Interviewer: The target is a DUF1492 domain-containing protein from Oscillospiraceae: MSTKEWLSRAWKIDNEITALERELLSAKERMLSVTAHYSDIKVQTSKSNKTEDATLKYIEYKNKLECHIDDLYAVKCEIADAISKVTNPTYRTLLELRYLRYMTWEKIAVELDITFQWVHVLHKRALKKIKTVD

The starting binder is a nanobody, numbered sequentially along its chain: EVQLVESGGGLVQAGGSLRLSCAASGRTSSTLFMGWFRQAPGKERTFVARIFLRRGRTYYADSVKGRFTISRDNAKNTVYLQMNSLKPEDTAIYYCAAAERVYTNRYYDYWGQGTQVTVSS

Backbone model:
Amino acid sequence: MSTKEWLSRAWKIDNEITALERELLSAKERMLSVTAHYSDIKVQTSKSNKTEDATLKYIEYKNKLECHIDDLYAVKCEIADAISKVTNPTYRTLLELRYLRYMTWEKIAVELDITFQWVHVLHKRALKKIKTVD
Amino acid sequence: EVQLVESGGGLVQAGGSLRLSCAASGRTSSTLFMGWFRQAPGKERTFVARIFLRRGRTYYADSVKGRFTISRDNAKNTVYLQMNSLKPEDTAIYYCAAAERVYTNRYYDYWGQGTQVTVSS
């Protein structure tokens, strides 16, 4: 895996976290739909068991999704750590703007007050300074 | 808003041990992970260790692996750094940090004031 591909994983990780957060919301809505259905039927211990079962299944699934989100943040931390170890402040800032803040090359050139062509030269040099974790 | 207070720093002989504490207060329920950084005189702040609060997953800088252990006490909202086999190069101000999300090169949102650790030869 190239250094550029390795750094680009932060954006894919953010997208996956977003998808998992949407799934958490969807799972909660499904659980609440079950409990609302049985609460509208005003009696019965068997109805109470079904809402309890739906709630417990939701809690278990929620814990699984949240653990997966934590693991994704751990990988993103590894990427951020690698960028933070770059000693040249211009290279470090360029890599932060591109791979952690997802700025376009045009906006990076403006931010660093350099030409668009020079941004790409600095990018190539900055990538050579990255030491990936295993 | 989260406030972090470090304690436990001091002077210790090489080969000795210290335990640092970081007490978190305020809105701590959304904190994802906490960690320790250190800054030696004239050098940049560097990563030491981090712990993810939900499952306790830990990460260490290579320079401290096997000597330092990060841990937490959820009931006290406190994170610890047990430092064993201390070396003079471990001399630094140690900072606690906490994060609610990872985003920029400042992927920790809150920082403590730091505690001095000095290791004499």
């Amino acid at each position: 895996m190239s250094t550029k591909e390795w750094l680009s994983r932060a954006w894919k990780i953010d997208n996956e976290i977003t998808a998992l957060e949407r799934e958490l919301l969807s799972a909660k809505e499904r659980m609440l739909s079950v409990t609302a259905h049985y609460s509208d039927i005003k009696v019965q211990t068997s109805k109470s068991n079904k809402t309890e079962d739906a709630t417990l299944k939701y809690i278990e699934y929620k814990n699984k999704l949240e653990c997966h989100i934590d693991d994704l943040y751990a990988v993103k931390c590894e990427i951020a750590d690698a960028i933070s170890k770059v000693t040249n402040p211009t290279y470090r800032t360029l890599l932060e703007l591109r791979y952690l803040r997802y700025m376009t090359w045009e906006k990076i050139a403006v931010e660093l007050d350099i030409t668009f062509q020079w941004v790409h030269v600095l990018h190539k040099r900055a990538l050579k300074k990255i030491k990936t974790v295993d | 808003e989260v406030q972090l207070v470090e304690s436990g720093g001091g002077l210790v002989q090489a080969g000795g041990s210290l335990r640092l504490s970081c007490a978190a207060s305020g809105r701590t329920s959304s904190t994802l992970f906490m960690g320790w950084f250190r800054q030696a005189p004239g050098k940049e702040r560097t990563f030491v260790a981090r712990i993810f609060l939900r499952r306790g997953r830990t990460y260490y800088a290579d320079s401290v692996k096997g000597r330092f252990t990060i841990s937490r006490d959820n009931a006290k909202n406190t994170v610890y750094l047990q430092m064993n086999s201390l070396k003079p190069e471990d001399t630094a101000i140690y900072y606690c940090a906490a994060a609610e999300r990872v985003y920029t090169n400042r992927y920790y949102d809150y920082w403590g004031q730091g505690t001095q650790v000095t290791v004499s030869s």

How does it sit?

Designer: All structures and binding outcomes here are computed, and none has been measured. The nanobody lies mainly along one helix. Its Leu32 and Phe33 in CDR1, Phe52 in CDR2 and Val102 in CDR3 cover a patch around target Tyr73 and Cys77. CDR2 adds salt bridges from Arg50 to target Asp81, Arg54 to target Glu66 and Asp70, and Arg55 and Arg57 to target Asp71. Framework Glu44 pairs with target Arg92.

Interviewer: Binder Arg101 grazes target Tyr73, while Val102 rests on target Tyr73, Lys76 and Cys77. Does Arg101Tyr + Val102Ser improve affinity?

Designer: No, predicted affinity drops. No reliable pose emerges, so contacts cannot explain the loss.

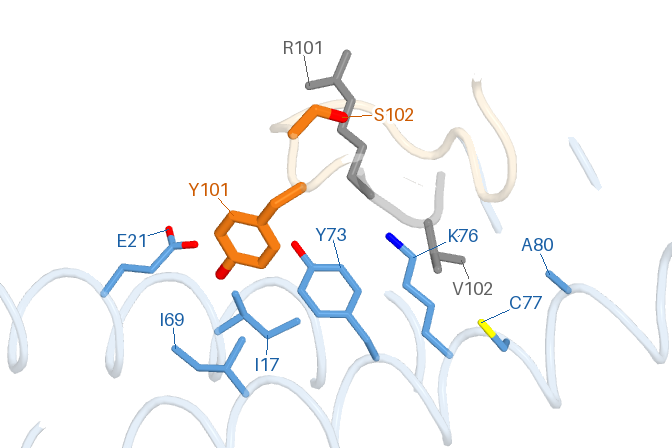
Arg101Tyr + Val102Ser is overlaid on the earlier pose, with old side chains gray, new ones orange and target residues, including Tyr73, Lys76 and Cys77, blue. Each close-up shows one of several predicted models, with close polar atoms joined by dashes; the text goes by what most predictions agree on, which may be fewer bonds.

Interviewer: In CDR3, Tyr107 touches target Ala80 and hydrogen-bonds to target Asp81. Is Tyr107Ile stronger or weaker than the running best?

Designer: Stronger, by prediction, and it becomes the running best. Ile107 lies against target Lys76 and Ala80, and binder Asn105 gains contact with target Arg101. A compact hydrophobic side chain may fit this stretch of helix well enough to outweigh the lost hydrogen bond.

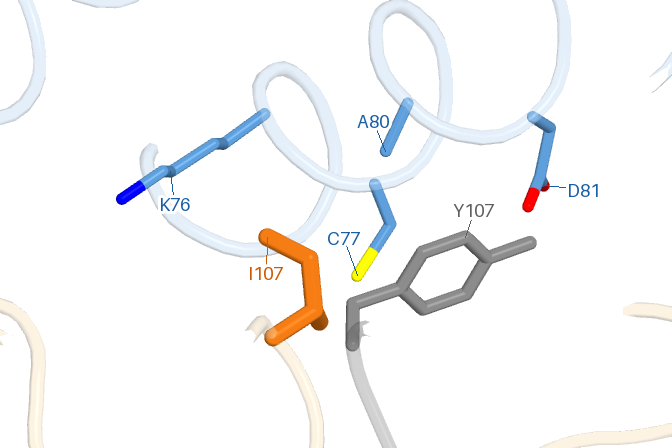
Tyr107Ile is shown beside target Lys76, Cys77, Ala80 and Asp81.

Interviewer: Arg54 pairs with target Glu66 and Asp70. How would you sort Arg54Trp: stronger binder, weaker binder or no change?

Designer: A much weaker binder, as modelled, with no dependable pose. Tryptophan cannot form those salt bridges, which suggests that this acidic patch needs a positive partner.

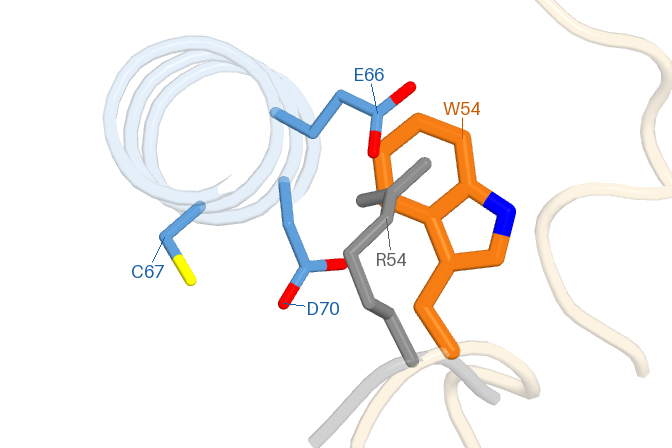
Arg54Trp is shown beside target Glu66, Cys67 and Asp70.

Interviewer: Leu32 touches target Tyr73, Arg50 meets target Cys77 and Asp81, and CDR2's Tyr59 touches target Ala74. Could Leu32Lys + Arg50Ser + Tyr59Pro cost the binder some grip?

Designer: Yes, the predicted grip loosens greatly, and the placement is uncertain. A charge at a hydrophobic contact, a lost salt bridge and a proline that could distort the backbone are all plausible causes.

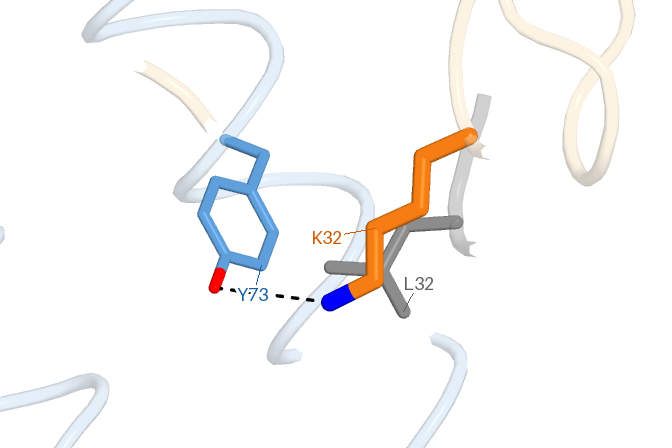
Leu32Lys is shown beside target Tyr73.

Interviewer: Phe33 sits against target Tyr73 and Cys77, while Val102 now only brushes that tyrosine. Does Phe33Trp + Val102Phe strengthen the hold?

Designer: No, computed binding gets far weaker. Both side chains grow, so crowding is possible, but there is no trustworthy pose to check.

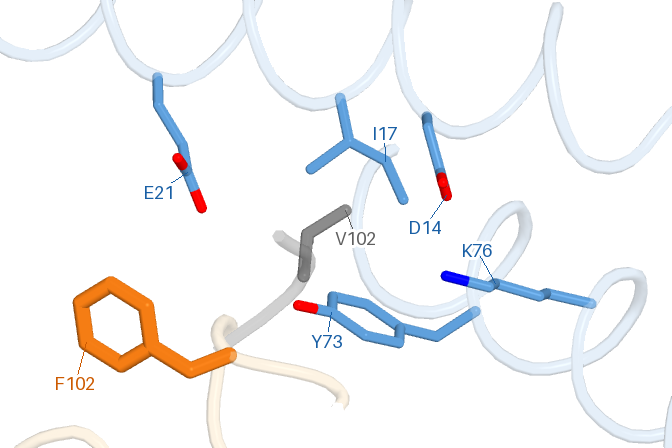
Val102Phe is overlaid on the earlier pose near target Ile17, Glu21, Tyr73 and Lys76.

Interviewer: Phe33Leu + Arg54Asn + Arg101Trp changes that same phenylalanine, the arginine bridging target Glu66 and Asp70, and the arginine grazing target Tyr73. Does affinity improve?

Designer: No, predicted affinity drops sharply, without a clear pose. Losing the charge of Arg54 is a likely contributor, given Arg54Trp, though this design cannot separate the mutations.

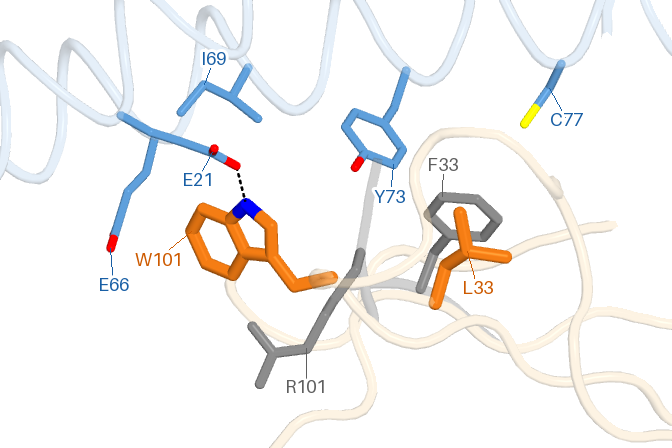
Arg101Trp + Phe33Leu is shown with target Glu21, Glu66, Ile69, Tyr73 and Cys77.

Interviewer: Leu32 leans on target Tyr73. Is Leu32Gln stronger or weaker than the running best?

Designer: Weaker, in the prediction. Gln32 only skims target Glu21 and Tyr73, and the binder shifts. Phe33 loses target Cys77, Arg54 loses its bridge to target Asp70, and Asn105 leaves target Arg101. A hydrophobic side chain at 32 probably helps seat the wider interface.

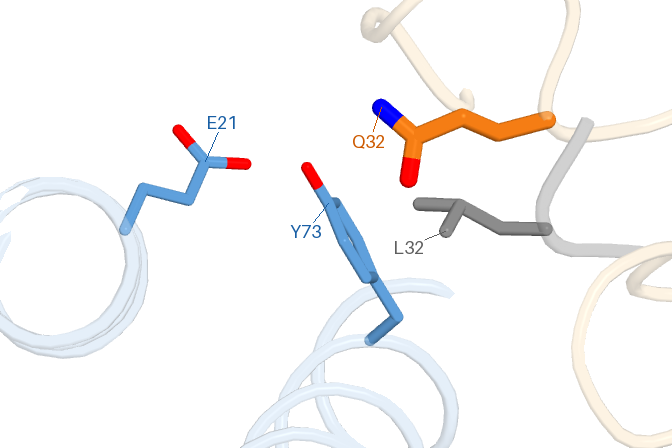
Leu32Gln is shown beside target Glu21 and Tyr73.

Interviewer: Phe52 covers target Asp70, Tyr73 and Ala74, while Arg55 touches target Cys67 and pairs with target Asp71. Where does Phe52Ile + Arg55Lys fall: stronger, weaker or unchanged?

Designer: Far weaker, as computed, with no convincing pose. Lysine keeps the positive charge, so I suspect the missing aromatic ring, although lysine's shorter reach could also matter.

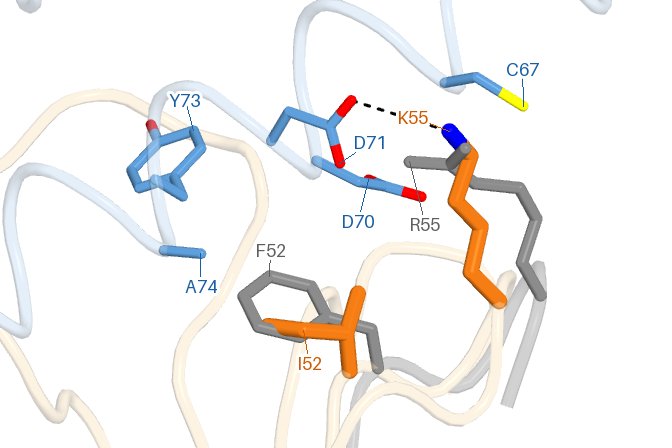
Phe52Ile + Arg55Lys is shown with target Cys67, Asp70, Asp71, Tyr73 and Ala74.

Interviewer: Leu32 and Phe33 both meet target Tyr73, and Phe33 also meets target Cys77. Could Leu32Ile + Phe33Leu loosen the grip?

Designer: No, the modelled grip tightens, and both join Tyr107Ile in the running best. Ile32 stays on target Tyr73, while Leu33 touches the old partners only lightly. Ile107 gains target Cys77, and Asn105 loses its packing against target Arg101. Slimming CDR1 while keeping it hydrophobic may let CDR3 settle onto the helix, but neither mutation can take the credit alone.

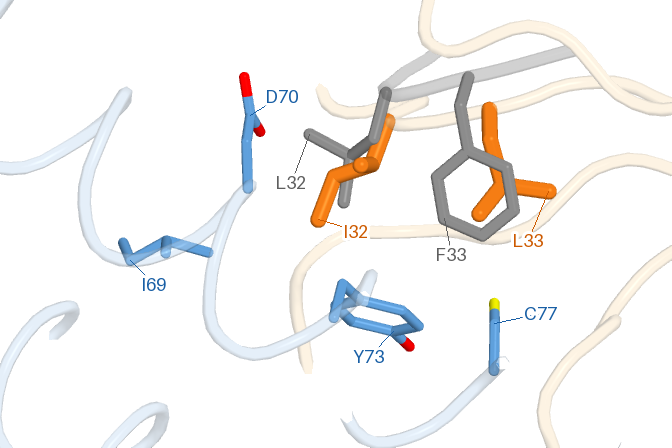
Leu32Ile + Phe33Leu is shown with target Ile69, Asp70, Tyr73 and Cys77.

Interviewer: Phe52 now rests on target Tyr73 and Ala74. Does Phe52Leu strengthen binding?

Designer: No, predicted binding gets much weaker. Leu52 contacts target Asp70 and Ala74 but loses target Tyr73, and binder Arg101 no longer lies against target Glu21. New contacts from binder Ile32, Tyr59 and Val102 do not compensate. This single mutation suggests that the broad aromatic ring supplies packing that a branched side chain cannot.

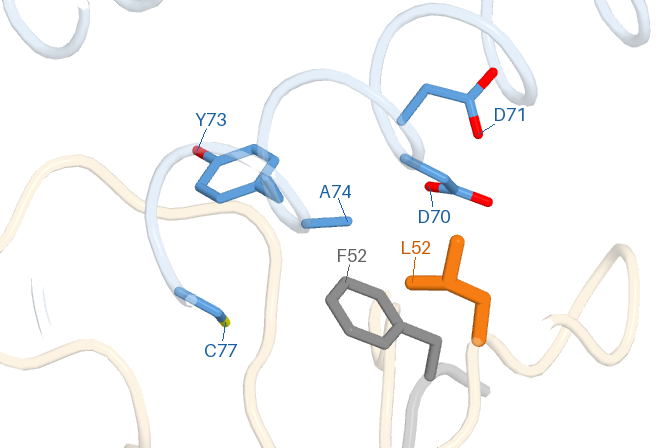
Phe52Leu is shown near target Asp70, Tyr73 and Ala74.

Interviewer: Phe52Met + Thr104Ser + Ile107Arg replaces that ring, a CDR3 threonine brushing target Asp14, Tyr73 and Lys76, and the isoleucine on target Lys76, Cys77 and Ala80. Does affinity improve?

Designer: No, computed affinity falls steeply, and the pose is unresolved. Losing the ring probably hurts again, and Arg107 could bring an unwelcome positive charge near target Lys76.

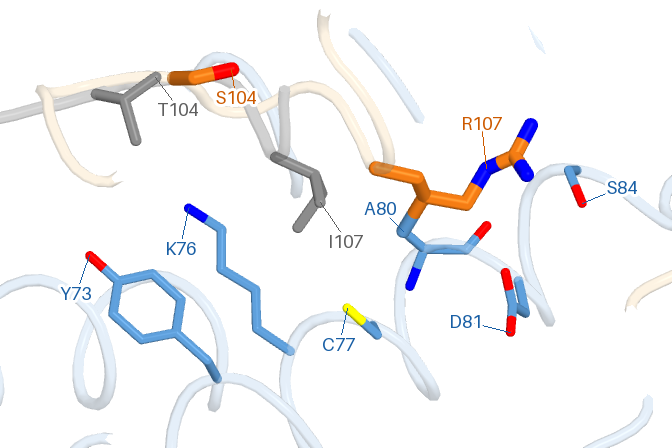
Ile107Arg + Thr104Ser is shown near target Tyr73, Lys76, Cys77 and Ala80.

Interviewer: In CDR3, Asn105 skims target Leu100 and Arg101, Arg106 sits near that same target arginine, and Ile107 lies on the helix. Is Asn105Gln + Arg106Trp + Ile107Gln stronger or weaker?

Designer: Weaker, as predicted. Trp106 removes the like-charge pairing and spreads over target Tyr73, Lys76, Cys77, Ala80 and Leu100. However, Gln105 makes only glancing contacts, and Gln107 just grazes target Tyr73. The tryptophan seems to take over the isoleucine's site without making up for its loss.

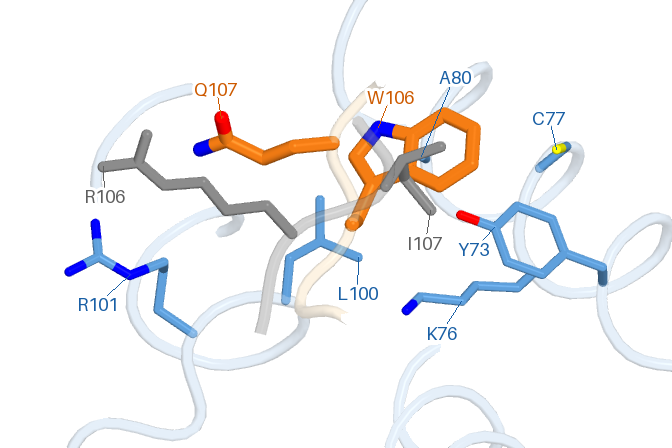
Arg106Trp + Ile107Gln is shown with target Tyr73, Lys76, Cys77, Ala80, Leu100 and Arg101.

Interviewer: Arg54 still bridges target Glu66 and Asp70, and Tyr59 lightly touches target Ala74. Would you class Arg54Asn + Tyr59Leu as stronger, weaker or unchanged?

Designer: Much weaker in the model, with no credible placement. Asparagine is short and neutral, so the result fits a need for charge at 54, though Tyr59Leu may contribute.

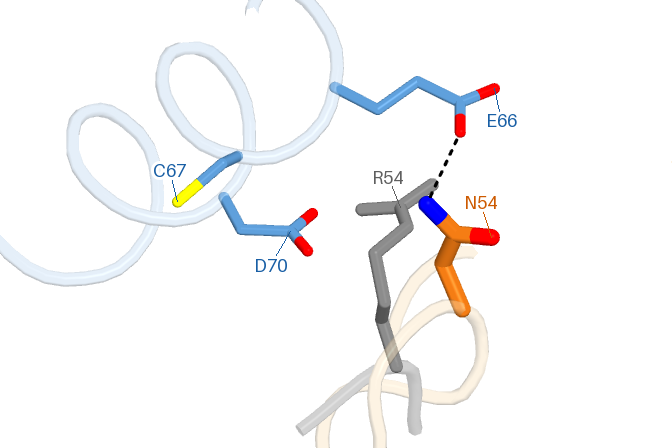
Arg54Asn is shown beside target Glu66, Cys67 and Asp70.

Interviewer: Arg50 lies across target Cys77 and pairs with target Asp81. Could Arg50Gln cost some grip?

Designer: Yes, the predicted grip loosens greatly, and no pose is reliable. Glutamine is polar but shorter and uncharged, which points to the salt bridge as an anchor.

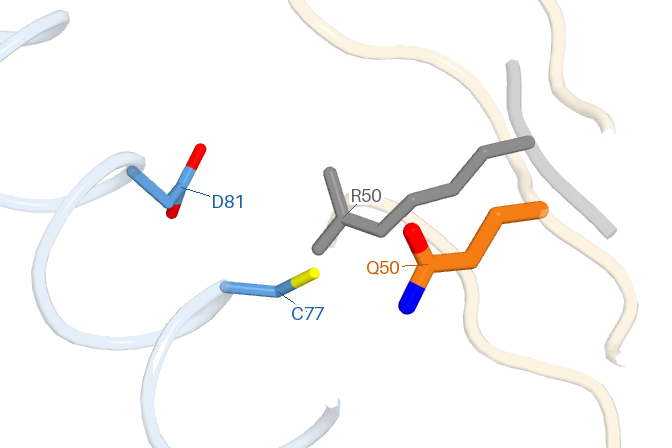
Arg50Gln is shown beside target Cys77 and Asp81.

Interviewer: Arg50Tyr + Tyr59Leu + Glu100Asn changes that arginine, the tyrosine grazing target Ala74, and a CDR3 glutamate with a backbone hydrogen bond to target Tyr73. Does it strengthen the hold?

Designer: No, modelled binding gets far weaker. Tyr50 keeps contact with target Cys77 but forms no salt bridge, Leu59 has no lasting contact, and Asn100 merely brushes target Tyr73. Taken with Arg50Gln, this suggests that packing at 50 cannot replace the charge.

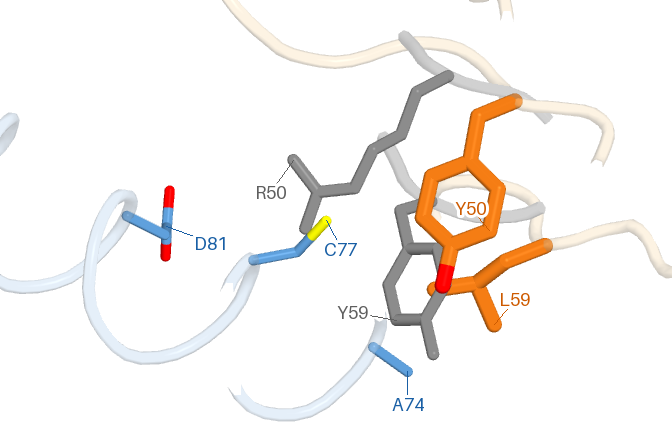
Arg50Tyr + Tyr59Leu is shown with target Ala74, Cys77 and Asp81.

Interviewer: Binder Arg101 now forms salt bridges with target Glu21 and Glu66, Val102 skims target Glu21, and Tyr103 has no consistent partner. Does Arg101Tyr + Val102Ser + Tyr103Gln improve affinity?

Designer: Yes, predicted affinity improves, making this the running best. Tyr101 hydrogen-bonds to target Glu21 and lies against target Ile69 and Tyr73. Ser102 grazes target Tyr73, and Gln103 has no steady contact. Ile32 gains target Ile69, while Arg55 loses target Cys67 and Asp71, and Ile107 loses target Ala80.

Tyrosine plausibly suits a hydrophobic patch with an acidic edge. Yet Arg101Tyr + Val102Ser lowers predicted affinity in the starting design, so the difference may come from Tyr103Gln, the mutations already carried forward, or both.

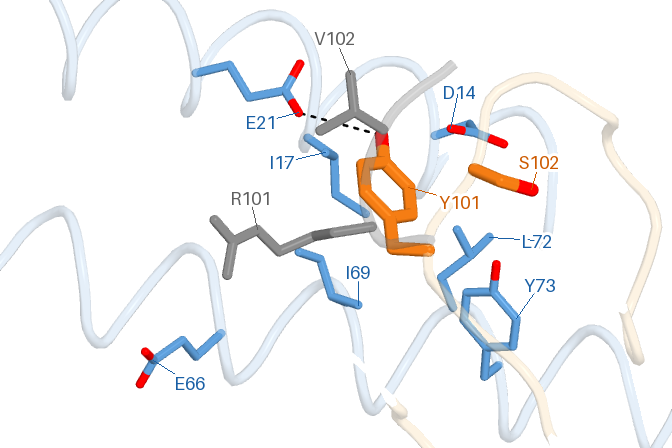
Arg101Tyr + Val102Ser is shown near target Glu21, Glu66, Ile69 and Tyr73.

Interviewer: Which design is best overall?

Designer: The one carrying Leu32Ile + Phe33Leu + Arg101Tyr + Val102Ser + Tyr103Gln + Tyr107Ile. It is predicted to bind far better than the start, with moderate confidence in its interface: EVQLVESGGGLVQAGGSLRLSCAASGRTSSTILMGWFRQAPGKERTFVARIFLRRGRTYYADSVKGRFTISRDNAKNTVYLQMNSLKPEDTAIYYCAAAEYSQTNRIYDYWGQGTQVTVSS

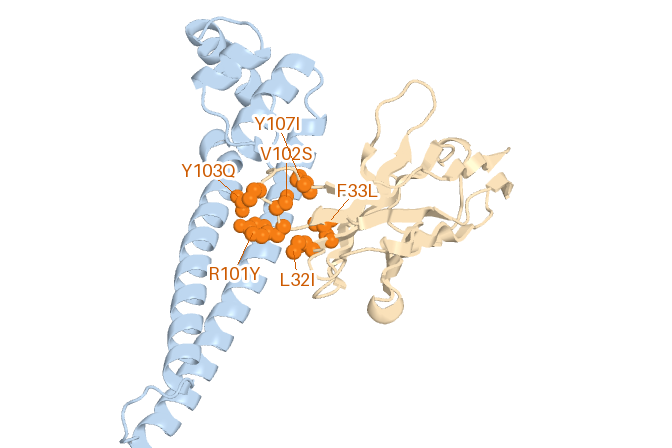
The final complex is shown with the target pale blue, the binder pale orange and side chains that differ from the start as orange spheres.

Interviewer: What does this target want from a binder?

Designer: The predictions favor hydrophobic cover around target Tyr73 and Cys77, flanked by salt bridges from binder Arg50 to target Asp81 and from binder Arg54 to target Glu66 and Asp70. On the binder, they favor phenylalanine at 52, a branched hydrophobic residue at 32 and isoleucine at 107. Leucine at 33 and tyrosine at 101 also fit, though their support comes only from combined mutations.

They argue against neutralizing Arg50 or Arg54, trading the ring at 52 for an aliphatic chain, or making 32 polar. With less certainty, they also discourage glutamine or arginine at 107, and enlarging 33 and 102 together.